# Fitting a minibinder to a charged helix on a nucleoside deaminase

How does a small protein grip a surface that is partly nonpolar and partly charged? This site, on a nucleoside deaminase from an unclassified Streptomyces, centers on a helix whose alanines lie among arginines and glutamates. Covering nonpolar surface releases water, but covering a charge without offering it a partner is costly.

The target sequence, possibly one domain of the enzyme: MAAVRAGALGAAEARRWLATAVAEARAGLAEGGIPIGAALYGADGTLLGRGRNRRVQDGDPSVHAETAAFRAAGRQRSYRGTTMVTTLSPCWYCSGLVRQFGISRVVIGEAETFHGGHDWLAEHGVEIVLLDDTECAAMMRTFIAERPELWHEDIGHD

The starting binder, 86 residues long: SLSSENLSPEERERLKREAREQLEEAIEFLRENADLMEEQFARQAIELLEEYLDGLDNRGYSPAVVLSFIRYMEEVIAEDMEEHNQ

Structure prediction before any mutation:
């Protein structure tokens, strides 16, 4: 039996949802933080929560955009059929969160500046929508060029 | 540059005024044209732009970063309206 897919997601809807994550990333950048944003959408397309990386703002490396969005969504009875939207490919930490709670789809702004765990997620039945958004990629490239030490710290490189 | 800290105080204030004006115009446009776009999107876009206005006025958000986001949102709004009215 093939895995049950989340409902169809049109290009316009994916773009709208990505814009919410971009808003979070840009706000993070405006605050001096790492510009990664995320949002979680319910099976019915309702925005459940959104968030941004807060390593710098809160001094808390465990607050990734995806974990912040997940926490902001509050307790859900089930995450089946939900979509995690993120401006950047999720790392192993956040890919684990997606897999652990059965989030059905991940929409990714870009995987150019960082290629995380989305191949592993796809292998385990999570629908991956990679948008190759030029704004998301440009935002991260600029940040990495200007603050490489912060980025290396966030991805566990020396 | 990610930083607007290299701007003179006068340039920073000018960009702040421009950013505020563009945010207010975008919010007004969304309110006046909400029936021409997807309902949840219109409400959420207004909320996001209002948060940026608060960030600009009260939390030291860089005007350059705000202006860049407005340009991005204008593109998304235009795309949504095209899709909604087909």
């Amino acid at each position: 039996m093939a895995a049950v897919r989340a409902g169809a997601l049109g290009a316009a809807e994916a773009r709208r949802w990505l814009a919410t994550a971009v808003a979070e990333a840009r706000a993070g950048l405006a605050e001096g933080g790492i510009p990664i944003g995320a949002a979680l959408y319910g099976a019915d397309g309702t925005l459940l929560g959104r968030g941004r990386n807060r390593r710098v703002q809160d001094g808390d490396p465990s607050v990734h955009a995806e974990t912040a969005a997940f926490r902001a969504a509050g307790r859900q009875r089930s995450y089946r059929g939900t979509t995690m939207v993120t401006t950047l490919s999720p790392c192993w930490y956040c890919s684990g969160l997606v897999r652990q709670f059965g989030i059905s789809r991940v929409v990714i702004g870009e995987a150019e500046t960082f290629h995380g765990g989305h191949d592993w997620l796809a292998e385990h039945g999570v629908e991956i929508v990679l948008l190759d958004d030029t704004e998301c990629a440009a935002m991260m490239r600029t940040f990495i060029a200007e603050r490489p030490e912060l980025w290396h710290e966030d991805i566990g490189h020396d | 540059s990610l930083s607007s800290e290299n701007l003179s105080p006068e340039e920073r204030e000018r960009l702040k005024r421009e950013a505020r004006e563009q945010l207010e115009e975008a919010i007004e446009f969304l309110r006046e044209n909400a029936d021409l776009m997807e309902e949840q999107f219109a409400r959420q876009a207004i909320e996001l732009l209002e948060e940026y206005l608060d960030g600009l006025d009260n939390r030291g958000y860089s005007p350059a970063v705000v202006l860049s986001f407005i340009r991005y949102m204008e593109e998304v709004i235009a795309e949504d309206m095209e899709e909604h009215n087909q």

All structures and binding outcomes here come from computed predictions of the interface, not from measurement. Each mutant is made from the working design, the best so far, and compared with it. The binder meets the target mainly through its second and third helices and nearby loops.

## The binder's tyrosines

What does Y72Q do to binding? Tyr72, on the binder's third helix, rests against the target's Ala19, Val22 and Glu135.

Predicted affinity decreases sharply. Gln72 still touches Ala19 and Val22 and hydrogen-bonds to the target's Arg26, but it leaves Glu135, and several contacts shift elsewhere. The broad ring probably covers this patch better than a slim, polar amide can.

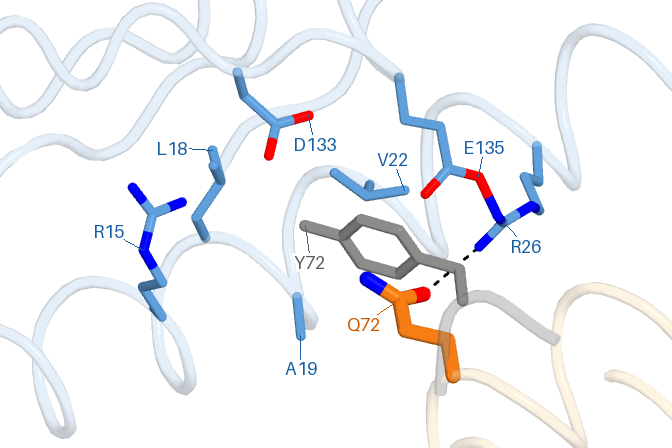
Y72Q near the target's Ala19, Val22, Arg26 and Glu135, with the old side chain gray, the new one orange and target residues blue. These views use one predicted model apiece and draw its polar contacts as dashes; a bond that most other predictions lack is treated as absent in the text.

How do Y52F, S68N and V76I fare together? The binder's Tyr52 lies against the target's Ala23, Arg26 and Ala27, hydrogen-bonding to the backbone of both alanines. Ser68 hydrogen-bonds to Arg26, and Val76 touches Arg15 and Ala19.

Predicted affinity holds steady, and the changes are set aside. Phe52 keeps the packing without the hydrogen bonds, Asn68 only grazes Arg26, and Ile76 retains Ala19. The tyrosine hydroxyl looks dispensable, though the changes could offset one another.

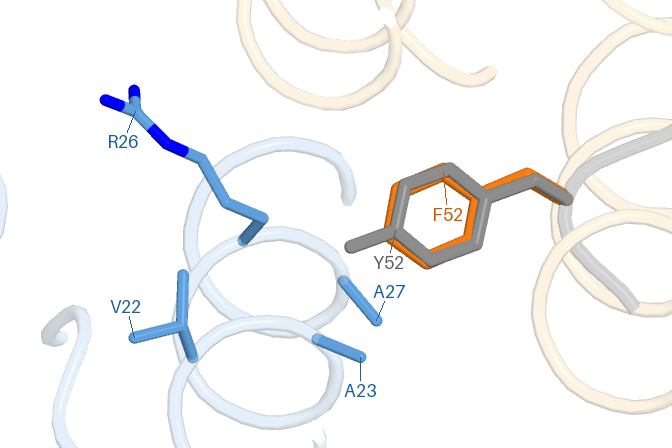
Y52F beside the target's Val22, Ala23, Arg26 and Ala27.

What about Y52K, which puts a flexible, positive side chain in place of that ring over the target's Ala23, Arg26 and Ala27?

This mutant's predicted affinity decreases. The binder adopts a different pose, with Lys52 forming a salt bridge to the target's Asp132. Lysine probably suits the original spot poorly, offering no flat face to the alanines and a like charge to Arg26.

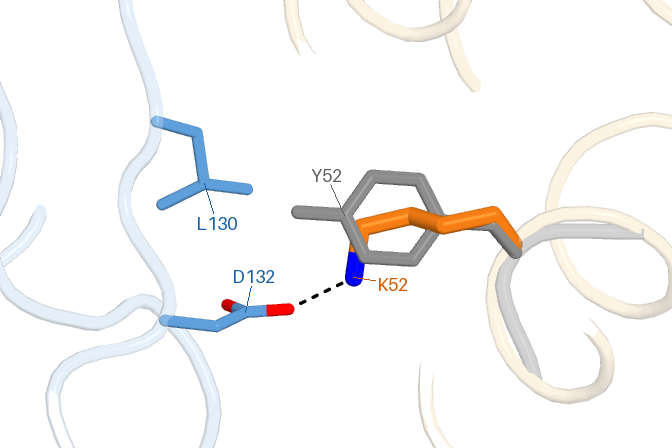
Y52K near the target's Leu130 and Asp132, with the old binder superimposed on the new pose.

## The ends of the site and the target's Arg26

What follows from combining L2Q, F41L and D80P? The binder's Leu2 touches the target's Leu29 and Thr142. At the opposite end of the site, Phe41 leans on the target's Arg16, and Asp80 forms a salt bridge with it.

There is a large decrease in predicted affinity. Gln2 finds no lasting partner, while Leu41 and Pro80 both touch Arg16. The salt bridge is gone, as is another to the target's Arg50. Proline may also distort the third helix, but this mutant cannot separate the causes.

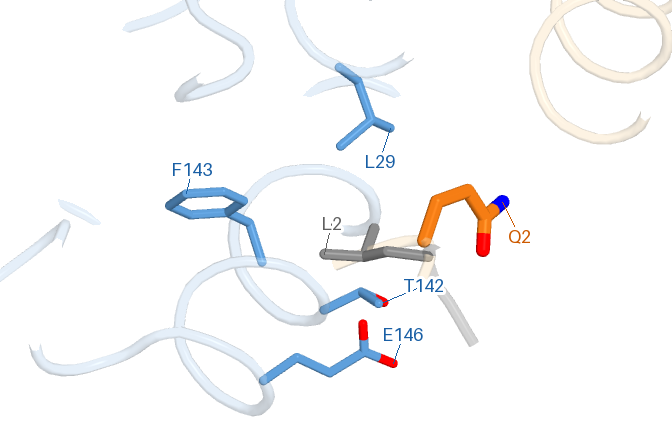
L2Q with the target's Leu29, Thr142, Phe143 and Glu146.

And what does L2Q do alone, replacing the leucine that touches the target's Leu29 and Thr142?

Predicted affinity is essentially unchanged, so Leu2 stays. Gln2 merely brushes the target's Glu146 and Arg147. The binder's tail seems to contribute little, which points to F41L, D80P or both as the source of the previous loss.

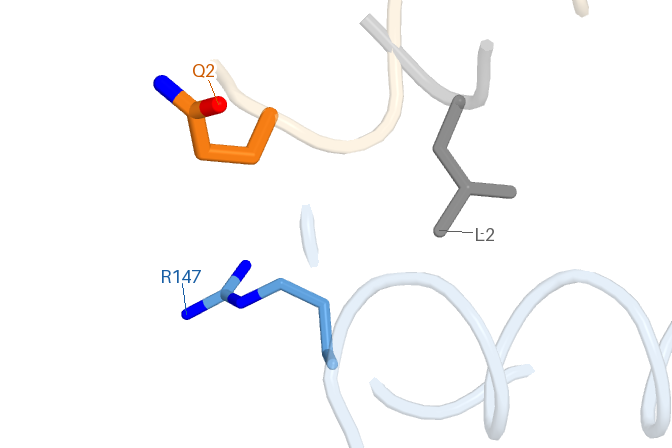
L2Q near the target's Arg147, with the old binder overlaid on the new pose.

How does the interface respond to S68E? Ser68, on the binder's third helix, hydrogen-bonds to the target's Arg26.

Predicted affinity increases, and this mutant becomes the working design. Glu68 forms a salt bridge with Arg26. Its carboxylate probably adds charge attraction that the neutral hydroxyl could not supply.

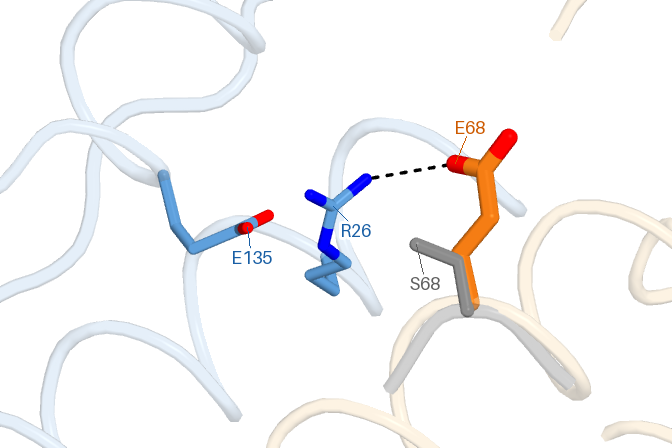
S68E with the target's Arg26 and Glu135.

What is the combined effect of L2I, E38F and L48Q? The binder's Leu2 now touches the target's Glu146, Glu38 lies against Arg16, and Leu48 contacts Ala23 and Arg50.

No clear shift in predicted affinity results, and none is kept. Ile2 has no stable contact, and Phe38 still lies against Arg16. Gln48 preserves the leucine's contacts and adds packing and a hydrogen bond to the target's Thr20, at its backbone. Position 48 apparently has room for a polar group.

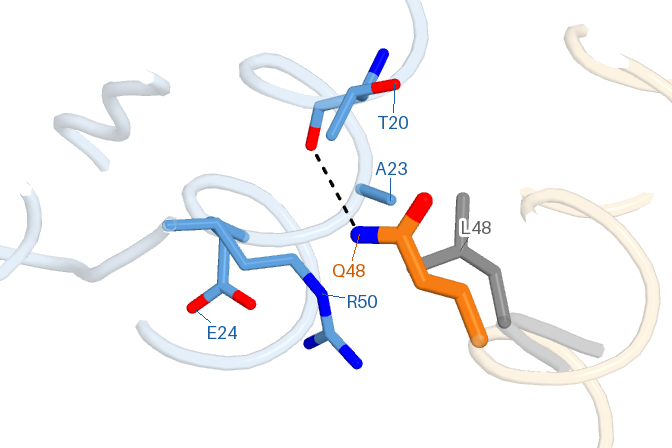
L48Q among the target's Thr20, Ala23, Glu24 and Arg50.

What happens with D80F, where an aromatic ring replaces the binder aspartate paired with the target's Arg16?

A steep decrease in predicted affinity follows. Phe80 touches Arg16 but cannot form a salt bridge. The binder's Glu38 also loses Arg16, and its Glu83 loses Ala12. The charge pair probably secures this end of the interface, and its loss could help explain the mutant containing D80P too.

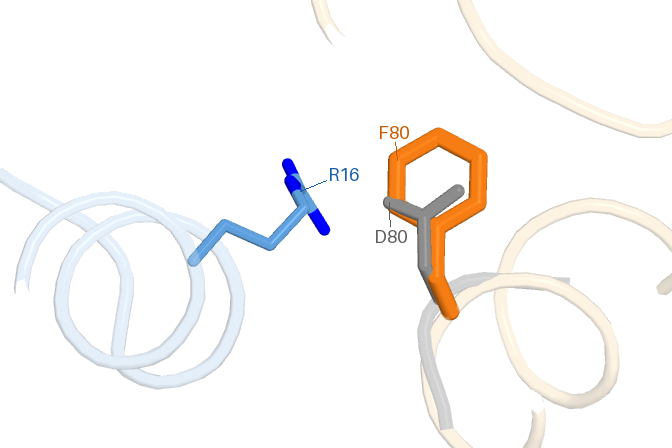
D80F beside the target's Arg16.

## Along the far half of the target helix

How is V65F received? The binder's Val65 sits among the target's Arg26, Leu29 and Ala30.

Predicted affinity decreases substantially. Phe65 touches only Leu29, and the binder's Gln40 loses its hydrogen bond to the backbone of the target's Gly45. The ring is probably too large for the niche that valine fills, so a bigger side chain ends up covering less.

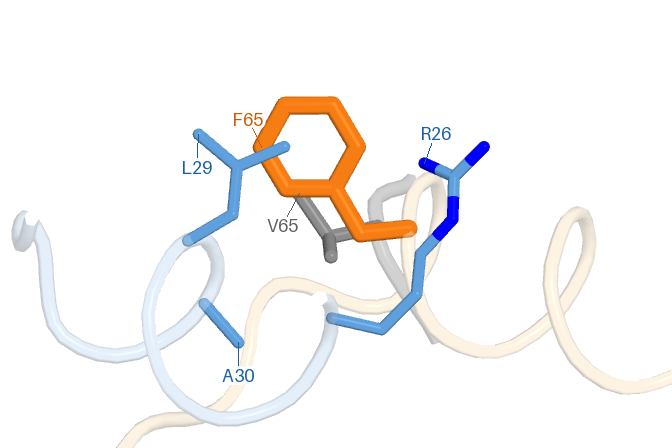
V65F with the target's Arg26, Leu29 and Ala30.

Where do L2V, E38L and Y61H lead? The binder's Leu2 touches the target's Glu146, and Glu38 touches Arg16. Tyr61, in the loop between the contacting helices, covers Ala27, Ala30 and Glu31 and hydrogen-bonds to that glutamate.

Together they decrease predicted affinity by a wide margin. Val2 has no regular partner, and Leu38 scarcely reaches Arg16. His61 keeps Ala30 and Glu31, hydrogen bond included, but loses Ala27. Since positions 2 and 38 have tolerated other changes, the smaller ring is a plausible cause, though an unproven one.

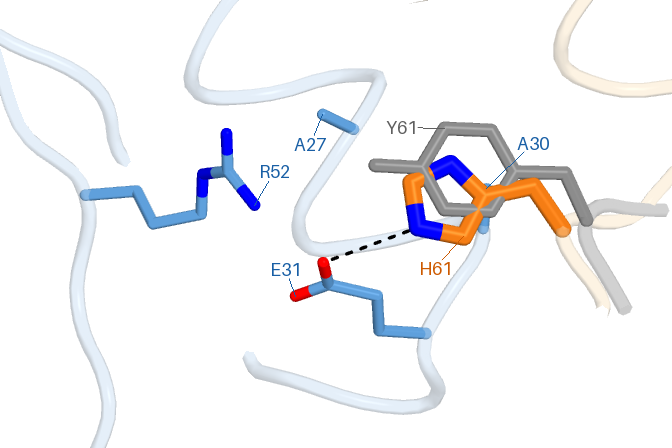
Y61H near the target's Ala27, Ala30, Glu31 and Arg52.

What comes of F69E? The binder's Phe69 lies in the middle of the interface, against the target's Val22, Ala23 and Arg26.

The change increases predicted affinity and joins S68E in the working design. Glu69 gives up Val22 but still touches Ala23 and Arg26, and it forms a salt bridge with the arginine. The binder's Gln40 and Leu48 also gain contacts with the target's Thr46 and Thr20, respectively. A slimmer side chain with a polar tip probably partners Arg26 better and may let the helices settle closer.

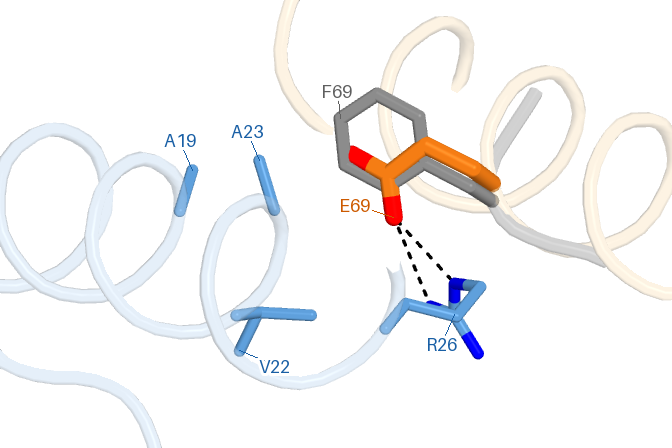
F69E with the target's Ala19, Val22, Ala23 and Arg26.

## Both contacting helices and their loops

What is the effect of L48S? Leu48, on the binder's second helix, now touches the target's Thr20, Ala23 and Arg50.

Predicted affinity stays about level, and leucine is retained. Ser48 hydrogen-bonds to Arg50, while the binder's Glu47 and Glu51 lose their salt bridges to it. The binder's Gln44 gains hydrogen bonds to the target's Thr20 and Tyr41. This polar flank seems able to trade one set of interactions for another.

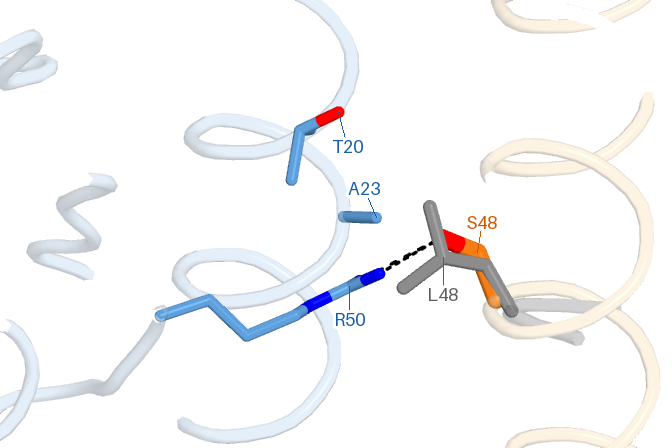
L48S beside the target's Thr20, Ala23 and Arg50.

How does a mutant carrying F41M, E69P and R71V behave? The binder's Phe41 touches the target's Arg16, Glu69 touches Ala23 and pairs with Arg26, and Arg71 forms a salt bridge with Glu135.

Its predicted affinity decreases greatly, and no reliable pose emerges from which to read contacts. Proline within the third helix is a likely culprit, since it lacks the backbone hydrogen a helix needs. Two salt-bridging side chains also disappear, however, so the blame cannot be assigned.

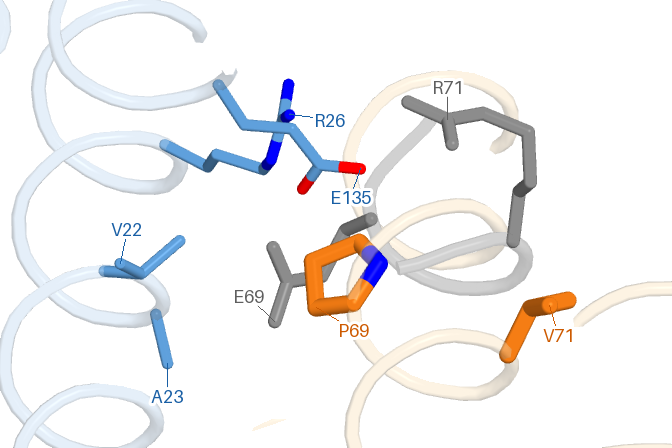
E69P and R71V with the target's Val22, Ala23, Arg26 and Glu135.

What do L2W, Q40G and R59P do as a set? The binder's Leu2 currently touches the target's Leu29, Phe143, Glu146 and Arg147. Gln40 touches Thr46 and hydrogen-bonds to the backbone of Gly45 and Leu47. Arg59 pairs with Glu31, though it is also near the target's positive Arg52.

Predicted affinity decreases. Trp2 touches Leu29 and Thr142, but neither Gly40 nor Pro59 keeps a consistent contact. The binder's Tyr61 also loses Ala27 and its hydrogen bond to Glu31. Removing polar links on two sides of the site may explain the result, although no change is isolated.

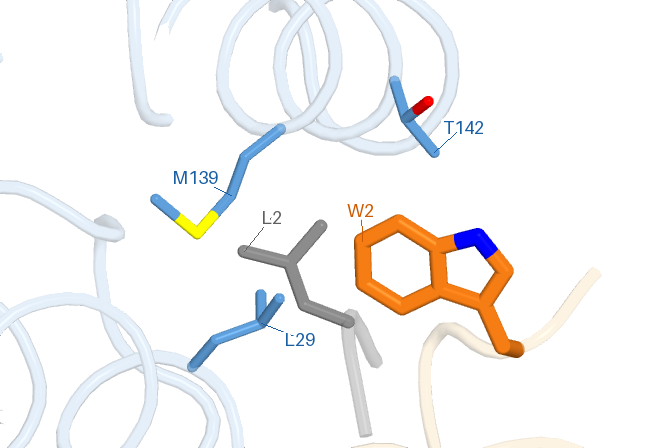
L2W near the target's Leu29, Met139 and Thr142, with the old binder placed on the new pose.

How do E38D, S62N and E69Q work out? The binder's Glu38 touches the target's Arg16, Ser62 has no regular partner, and Glu69 contacts Ala23 and forms a salt bridge with Arg26.

An increase in predicted affinity carries all three into the working design. Asp38 makes a salt bridge with Arg16, and the backbone of Asn62 hydrogen-bonds to that of the target's Ala30. Gln69 keeps its packing and now meets Arg26 through a hydrogen bond. No single change can claim the gain, but position 69 apparently need not be charged.

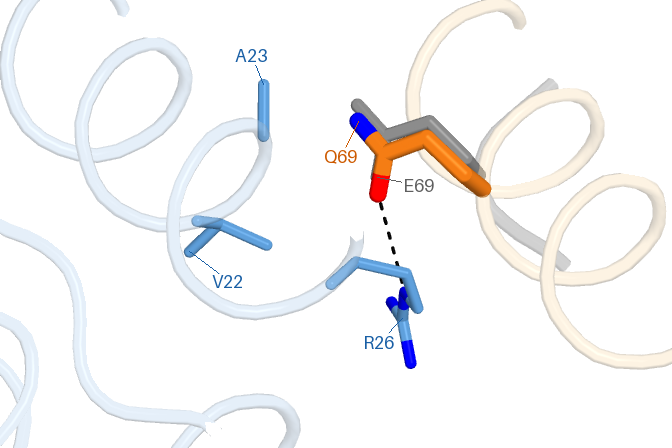
E69Q beside the target's Val22, Ala23 and Arg26.

What results from Q44M, Y61E and E83S? The binder's Gln44 rests on the target's Leu47, and Glu83 only skims Ala12. Tyr61 still covers Ala27, Ala30 and Glu31, hydrogen-bonding to the last.

Predicted affinity decreases heavily, and the modelled pose is too uncertain to interpret. Y61E would remove a ring from the alanines and put a negative charge beside Glu31. That fits the earlier loss in the mutant containing Y61H, but both came with other changes.

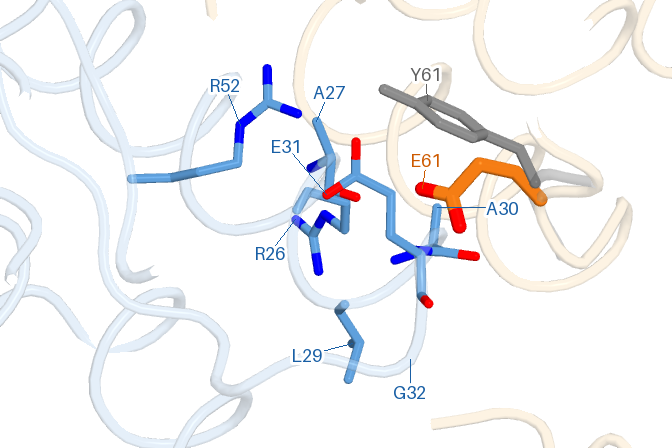
Y61E near the target's Ala27, Ala30, Glu31 and Arg52, with the mutant superimposed on the earlier design's pose.

## Side-chain length on the third helix

What does V76I do by itself? The binder's Val76 touches the target's Arg15 and Ala19.

It leaves predicted affinity much as it was, and valine stays. Ile76 touches the same residues, so either branched side chain appears sufficient to cover this spot.

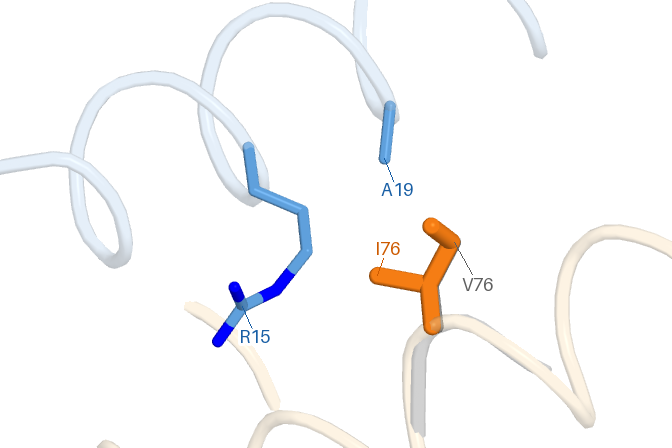
V76I with the target's Arg15 and Ala19.

What difference does E68D make? In the current working design, the binder's Glu68 has only a faint contact with the target's Arg26.

Predicted affinity hardly moves, so glutamate remains. Asp68 lies against Arg26 and preserves the negative charge. With Gln69 now hydrogen-bonding to that arginine, the exact reach of position 68 may matter little.

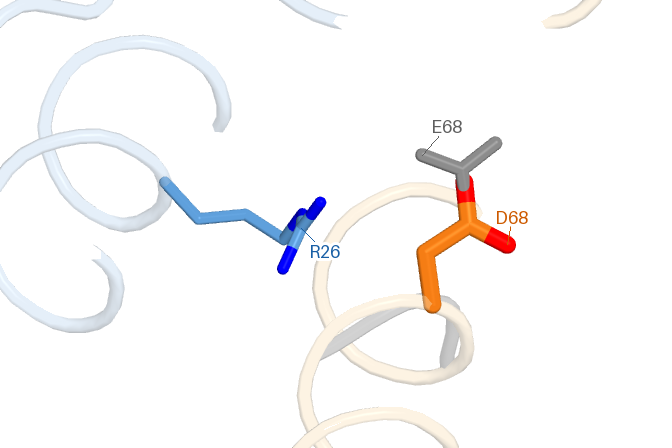
E68D beside the target's Arg26.

## What this target wants

The best design overall carries E38D, S62N, S68E and F69Q, the last reached by way of glutamate. Its predicted affinity is far higher than the starting binder's, and its interface is modelled with confidence.

Its sequence: SLSSENLSPEERERLKREAREQLEEAIEFLRENADLMDEQFARQAIELLEEYLDGLDNRGYNPAVVLEQIRYMEEVIAEDMEEHNQ

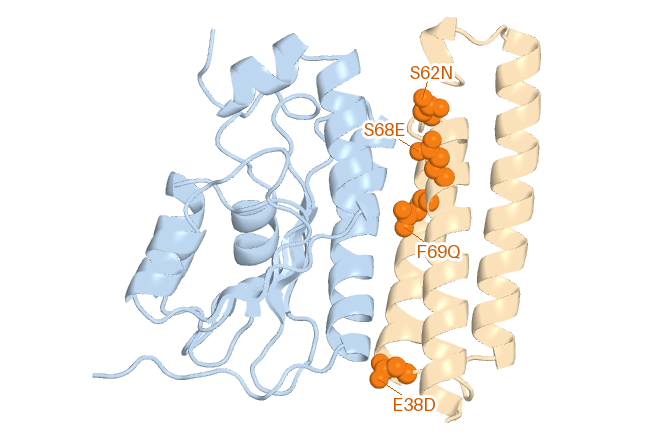
The final complex, with the target pale blue, the binder pale orange and side chains that differ from the start as orange spheres.

The predictions favor nonpolar cover for the target helix's alanines. That means an aromatic ring at binder position 72, another at 52, probably tyrosine at 61, and compact branched side chains at 65 and 76.

They also favor polar partners for the target's arginines. Arg16 is served by the binder's Asp80 and, less certainly, Asp38. Arg26 is best met by glutamate or glutamine at 69, with an acidic residue at 68. The binder's Gln40 and Arg59 may help hold the edges, while positions 2 and 48 appear permissive.

The changes to avoid, by these predictions, are extra bulk at 65, lysine at 52, and loss of the ring at 72 or the charge at 80. Proline in the third helix is also suspect, although it appears only alongside other changes.